# A nanobody against a clostridial sensor histidine kinase

The surface that the nanobody covered on this *Clostridium* sensor histidine kinase ran from the end of a helix, through a short loop, and across neighbouring β-strands. It offered hydrophobic side chains interspersed with polar and charged ones. Every statement about binding here rests on computed structures and computed outcomes, and none on experiment.

Target sequence: MNNIQELIHTLRAQRHDFNNHISCIYGLLKTGEINVAKEYSEKLASKTSEINTILNIDIPIIAALLNFKLSIAKERKIELYIDINLPKDIKIDPVNISILLGNALDNAIEACENIADGNKFIRIKMYIEKVHLIIKITNTTNRAKQEGTEEHKTTHPDKENHGFGLENINYIVNKYDGLIQIEEKENLFILNIALLIK

Starting nanobody: QVQLQESGGGLVQAGGSLRLSCAASGRISRFNRVGWYRQAPGKERELVATINRVGEADYADSVRGRFTIARDNAKNTVYLQMNSLNPEDTAVYYCNAAKLVMDTLETYDYWGQGTQVTVSS

Residues are numbered sequentially along each chain, without an antibody numbering scheme.

In the starting model, the binder's CDR1 met the target's loop at Asp177 and Gly178. CDR2 lay against the helix at Tyr171, Asn174 and Lys175, and CDR3 reached over the strands around Glu129, His132, Leu179 and Ala194. Each variant was made from the working design, meaning the best one so far, and compared with it. All mutations were in the binder.

## The Asp177 loop and the adjoining strands

Arg33Met/Leu100Met was predicted to be severely damaging. Arg33 in CDR1 had formed a salt bridge with the target's Asp177, while Leu100 in CDR3 had rested on the target's His132, Gly178 and Leu179. The variant could not be placed reliably on the target. Methionine cannot supply the positive half of a salt bridge, which was a plausible cause, although the two mutations could not be judged separately.

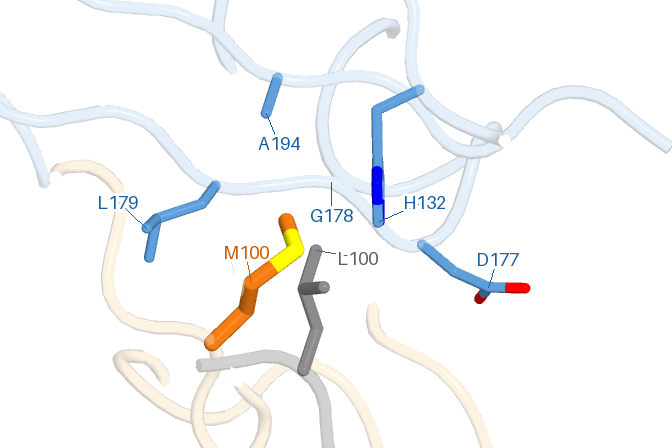
Leu100Met is shown near the target's His132, Gly178 and Leu179, with the old side chain gray, the new one orange and target residues blue. Only one of the repeated predictions is pictured each time, with dashes for its possible hydrogen bonds; the text goes by what most predictions agree on, which may be fewer bonds.

Arg33Ala/Leu105Ile was also predicted to do heavy damage, and again no dependable binding mode emerged. Alanine removed both the charge and the long side chain that had lain against Asp177. Isoleucine moved a branch closer to the backbone at a CDR3 position that had contacted the target's Glu129 and Ile134. The change at 33 was chemically the more drastic, but either could have contributed.

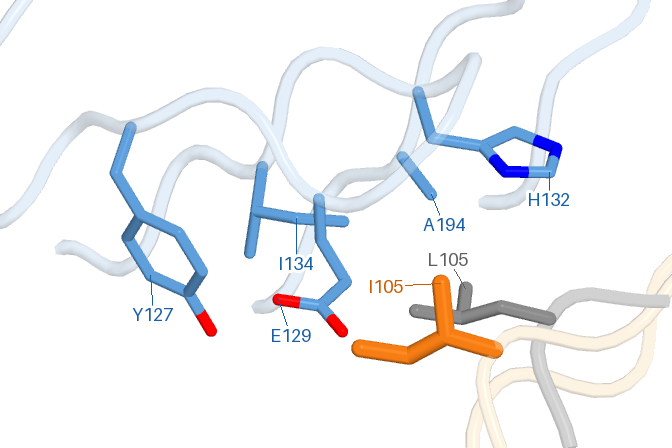
Leu105Ile is shown with the target's Glu129, His132 and Ile134.

Asn32Gln was predicted to be advantageous and became the working design. In CDR1, Asn32 had hydrogen-bonded to the backbone of the target's Asp177 and Gly178 and packed against Asp177. Glutamine kept the bond to Gly178, gave up the other, and packed against both residues. Its extra methylene probably let the amide fit more closely along the loop, where glycine leaves the backbone accessible.

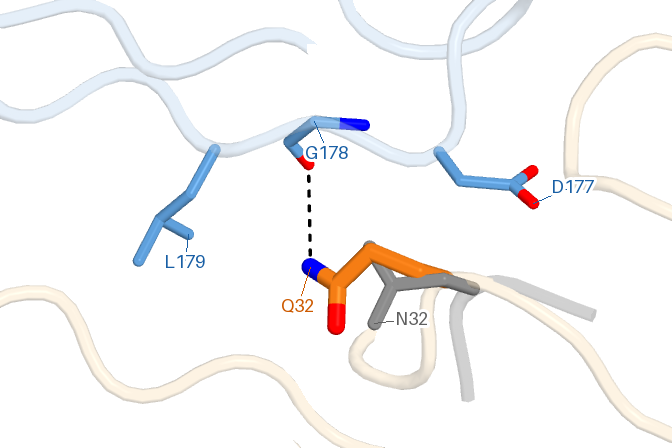
Asn32Gln is shown beside the target's Asp177, Gly178 and Leu179.

Leu105Thr was predicted to be tolerated, with essentially no change, and was not adopted. The smaller, more polar threonine stayed against the target's Glu129 and exchanged contact with Ile134 for contact with His132. This partly polar patch apparently did not require a large hydrophobic side chain.

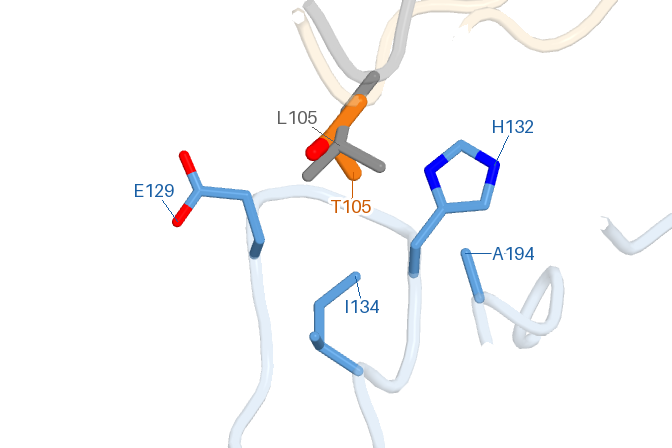
Leu105Thr is shown among the target's Glu129, His132 and Ile134.

For Thr107Ile, the prediction was severe damage. Thr107 in CDR3 had made no persistent contact with the target, yet its replacement left the complex without a credible pose. The contacts did not explain this. One possibility was that the threonine hydroxyl helped to hold CDR3 in shape.

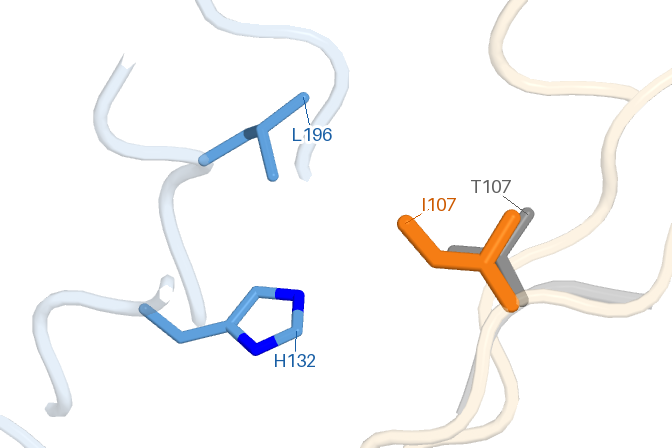
Thr107Ile is shown with the target's His132 and Leu196.

## The helix and its flanking contacts

Gln32Gly/Val54Met was predicted to be highly damaging, and its position on the target became uncertain. Glycine removed the side chain that had bonded to the target's Gly178. In CDR2, the compact Val54 had sat against Tyr171, Asn174 and Lys175 of the target helix, where a longer methionine may have fitted poorly. Two parts of the interface had changed at once, so neither could be singled out.

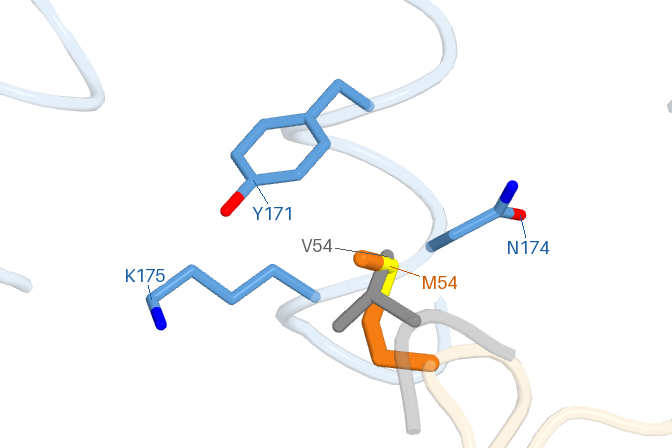
Val54Met is shown against the target's Tyr171, Asn174 and Lys175.

Glu56Asp/Leu100Trp/Leu105Phe was predicted to be strongly damaging. The shorter Asp56 in CDR2 kept the salt bridge to the target's Lys175 but no longer packed against it. Trp100 retained His132 and Leu179 while losing Gly178, and Phe105 touched Glu129 and Ile134 as leucine had. Elsewhere, the binder's Asn52 gained a hydrogen bond to Asp177, and its Glu106 lost a salt bridge to the target's Lys130. The bulky rings may have shifted CDR3, though the shortened acid could also have mattered.

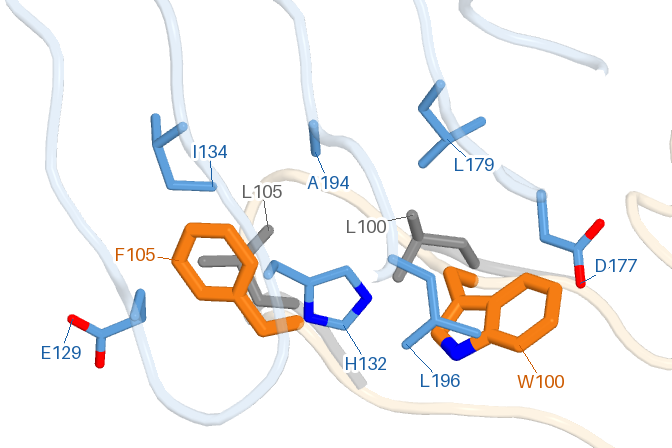
Leu100Trp and Leu105Phe are shown with the target's Glu129, His132, Ile134 and Leu179.

On its own, Arg33Glu was predicted to be severely damaging, leaving no trustworthy model of the complex. It put a negative charge where arginine had paired with the target's Asp177. Turning an attraction into a repulsion was the natural explanation, and this variant showed that a change at position 33 alone could undo the modelled interface.

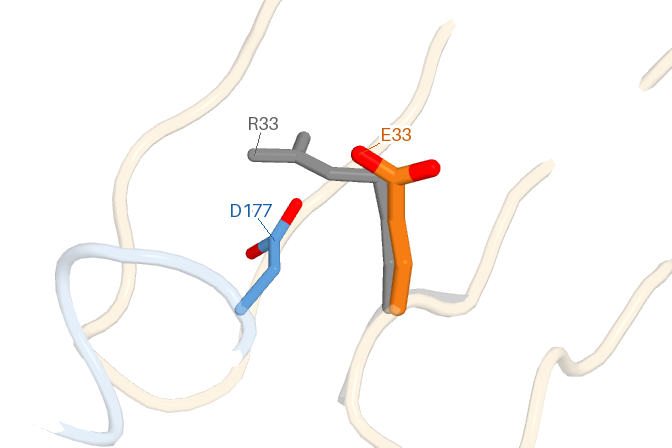
Arg33Glu is laid onto the working design's pose beside the target's Asp177.

Arg53Thr was predicted to be damaging, though less drastically. Arg53 in CDR2 had both packed against the target's Asn174 and hydrogen-bonded to it. Threonine kept the packing but lost the bond, probably because its hydroxyl lacked arginine's reach. A new hydrogen bond from the binder's Asn52 to Asp177 did not make up the difference.

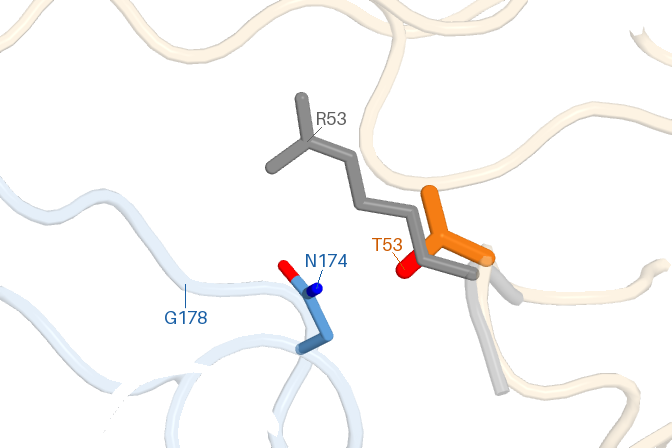
Arg53Thr is shown with the target's Asn174 and Gly178.

## The strand face and the charges around it

Leu100Phe/Asp103Glu/Leu105Thr was predicted to be advantageous, and all three CDR3 mutations entered the working design. Phe100 kept the target's His132 and Leu179 and reached Ala194 in place of Gly178. Glu103 grazed the target's Gln181, whereas aspartate had made no lasting contact. Thr105 rested on Glu129 without touching Ile134, and the binder's Glu106 now packed against Lys130.

A flat phenyl ring plausibly suited the hydrophobic patch at Leu179 and Ala194. Since Leu105Thr alone had been neutral, the gain probably involved the other mutations or the combination, but it could not be assigned to one residue.

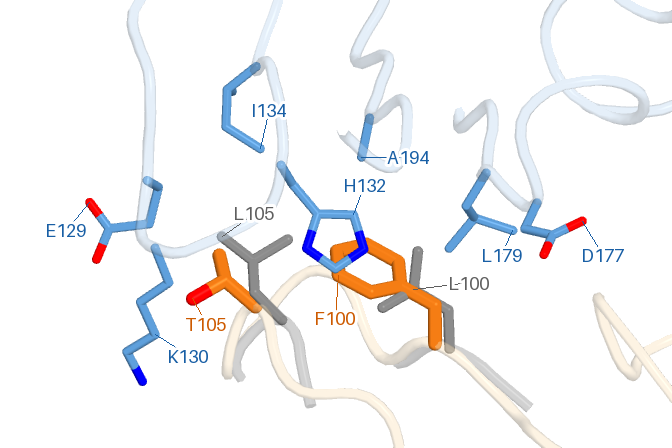
Leu100Phe and Leu105Thr are shown with the target's Glu129, His132, Leu179 and Ala194.

Arg33Lys was predicted to be damaging. Lysine preserved the salt bridge to the target's Asp177 and avoided arginine's close approach to the like-charged Lys198, but it lost the packing against Asp177. The penalty was smaller than for glutamate in the earlier working design. Together, these variants suggested that positive charge was important here and that arginine's broad guanidinium group added a fit that lysine could not match.

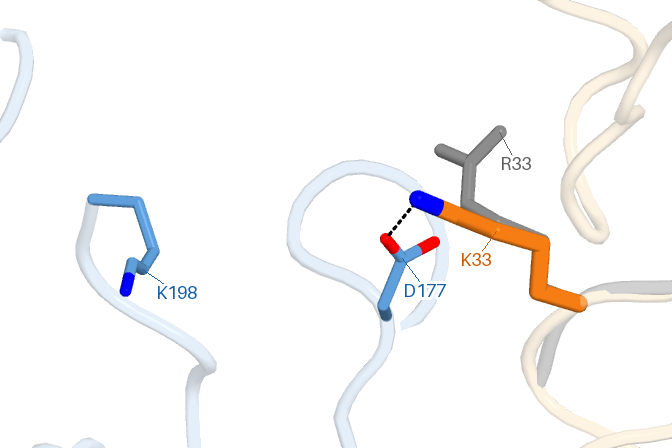
Arg33Lys is shown with the target's Asp177 and Lys198.

Severe damage was predicted for Glu56Leu/Phe100Tyr/Met102Ala, which had no well-defined pose. Leucine removed the salt bridge to the target's Lys175, and tyrosine added a hydroxyl to the ring lying by Leu179 and Ala194. Alanine cut away most of Met102, a CDR3 side chain that had spread over the target's Leu179, Gln181, Asn192, Ile193 and Ala194. Any of these changes might have been costly.

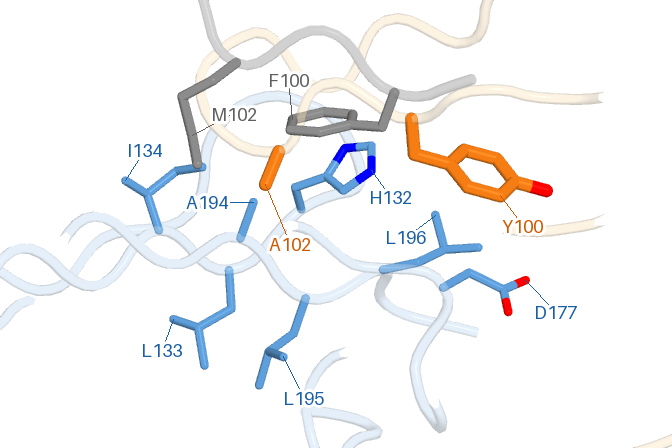
Met102Ala and Phe100Tyr are laid onto the working design's pose near the target's His132, Ile134 and Ala194.

Arg33Pro/Asn52Tyr was likewise predicted to be very damaging, and the binder could not be positioned with confidence. Proline abolished the charge pair with Asp177 and would have constrained the CDR1 backbone. Tyrosine put a large ring in CDR2 where Asn52 had hydrogen-bonded to the backbone of the target's Lys175. Given the sensitivity of position 33, this variant said little about tyrosine itself.

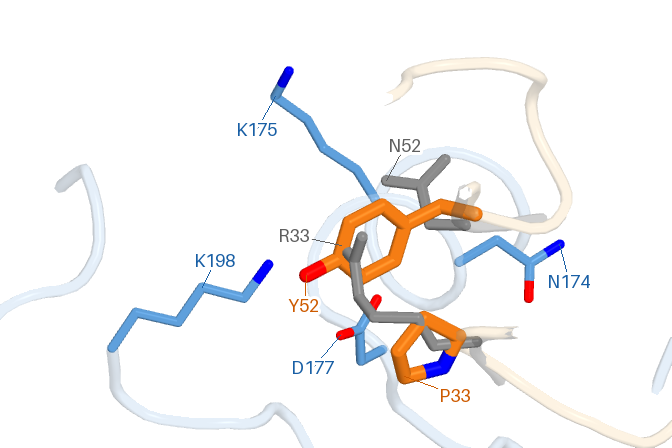
Asn52Tyr and Arg33Pro are laid onto the working design's pose near the target's Asn174, Lys175 and Asp177.

## The rim and the core of the interface

Arg30Asp/Ala98Lys was predicted to be advantageous, and the pair was carried forward. Neither original residue had been in steady contact with the target. Asp30 in CDR1 only brushed the target's His156, and Lys98 in CDR3 remained without a stable partner. The binder's Arg33 was, however, no longer close to the target's Lys198. Relief of that repulsion may have helped, but the direct contacts explained little and neither mutation was tested alone.

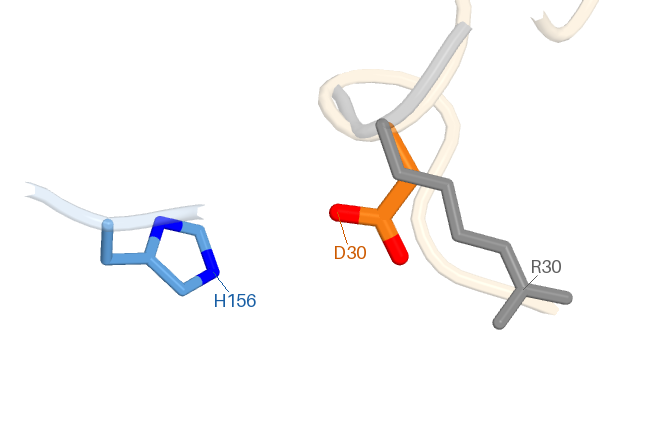
Arg30Asp is shown near the target's His156.

Glu103Gly was predicted to be markedly damaging. It removed only a glancing contact with the target's Gln181, but the binder's Glu106 also stopped packing against Lys130. Aspartate had served at 103 without any steady contact, so the large effect was probably indirect. Glycine may have made CDR3 too flexible to present its other side chains well.

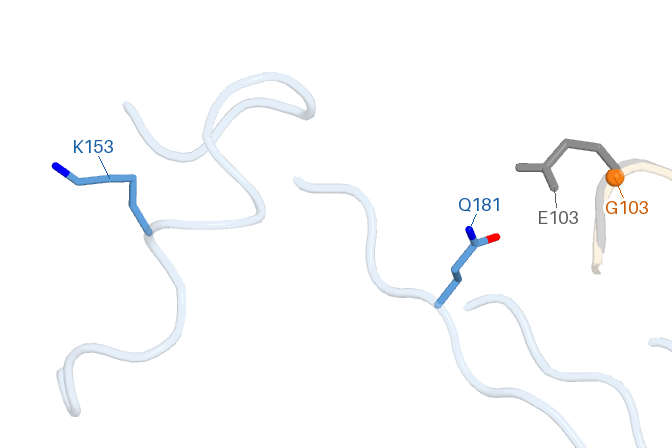
Glu103Gly is shown with the target's Lys153 and Gln181.

Arg33Asn/Asn52Thr/Thr104Ser was predicted to be severely damaging and gave no reliable pose. Neutral asparagine could not replace the salt bridge to Asp177. By this stage Asn52 only skimmed the target's Asn174, Lys175 and Asp177, and Thr104 in CDR3 bonded to Lys130 through its backbone, which serine could in principle also do. Position 33 was therefore the likeliest cause, although it was not isolated.

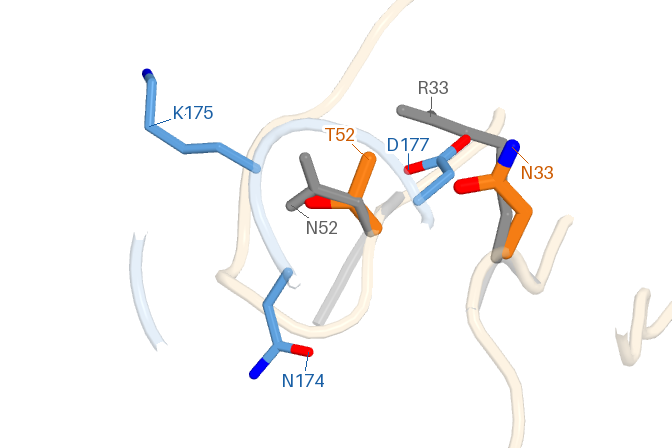
Arg33Asn and Asn52Thr are laid onto the working design's pose beside the target's Asn174, Lys175 and Asp177.

The prediction for Asp30Glu/Asn52His/Arg53Ile was also heavy damage, with the binding mode left unresolved. Glutamate lengthened the acid near the target's His156, and histidine added bulk beside the end of the helix. Isoleucine could not make Arg53's hydrogen bond to Asn174. That bond had also been lost with threonine, at a smaller cost, so branching at 53 or the hydroxyl's absence or the accompanying mutations may have added to the harm.

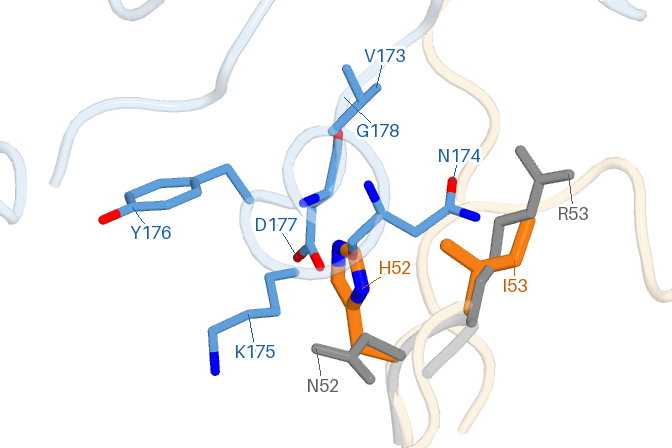
Asn52His and Arg53Ile are laid onto the working design's pose near the target's Asn174, Lys175 and Asp177.

Asp30Asn/Asn52Leu/Glu106Ala was predicted to be strongly damaging, and no convincing complex was obtained. The mutations neutralized the acid near His156, placed a hydrophobic side chain by the polar end of the helix, and removed Glu106's packing and salt bridge with the target's Lys130. The last was the clearest loss of contact, but its share of the effect was unknown.

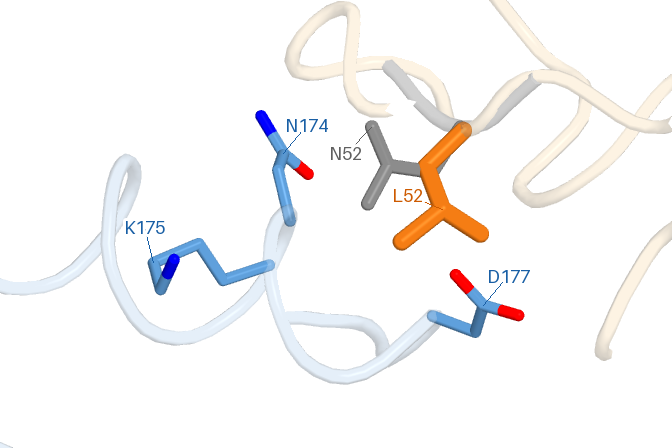
Asn52Leu is laid onto the working design's pose near the target's Asn174, Lys175 and Asp177.

## The complete interface

The best design carried Arg30Asp/Asn32Gln/Ala98Lys/Leu100Phe/Asp103Glu/Leu105Thr. It was predicted to be far better than the starting nanobody, and its interface was modelled with confidence.

Final nanobody: QVQLQESGGGLVQAGGSLRLSCAASGRISDFQRVGWYRQAPGKERELVATINRVGEADYADSVRGRFTIARDNAKNTVYLQMNSLNPEDTAVYYCNAKKFVMETTETYDYWGQGTQVTVSS

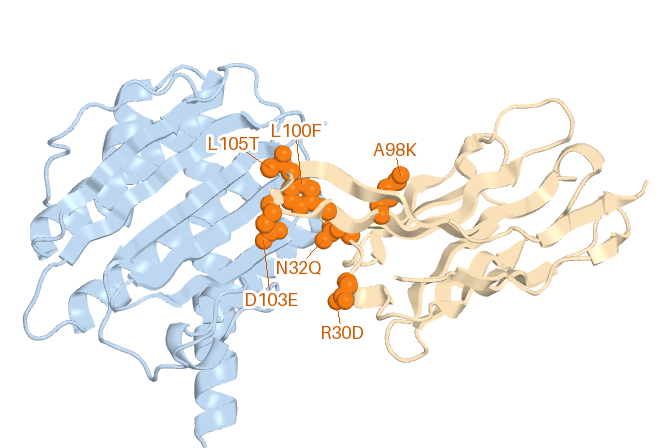
The whole final complex is shown with the target pale blue, the binder pale orange and the side chains that differ from the start as orange spheres.

At the target's Asp177–Gly178 loop, the predictions favored arginine at binder position 33 for charge and packing, and glutamine at 32 for a close fit and a hydrogen bond to the backbone. On the helix, they favored Arg53 reaching Asn174. On the strands, the preferred design placed Phe100 and Met102 over Leu179 and Ala194, while position 105 accepted either leucine or threonine. The compact Val54 against the helix, Glu56 paired with Lys175 and Glu106 paired with Lys130 completed the interface, although these, like Met102, were changed only in combinations.

The predictions argued against replacing Arg33, even with lysine, and against threonine at 53, glycine at 103 and isoleucine at 107. With less certainty, they disfavored combining tryptophan at 100 with phenylalanine at 105, or replacing Asn52. Overall, they favored a close hydrophobic fit on the strands, flanked by complementary charges and polar side chains long enough to reach their partners.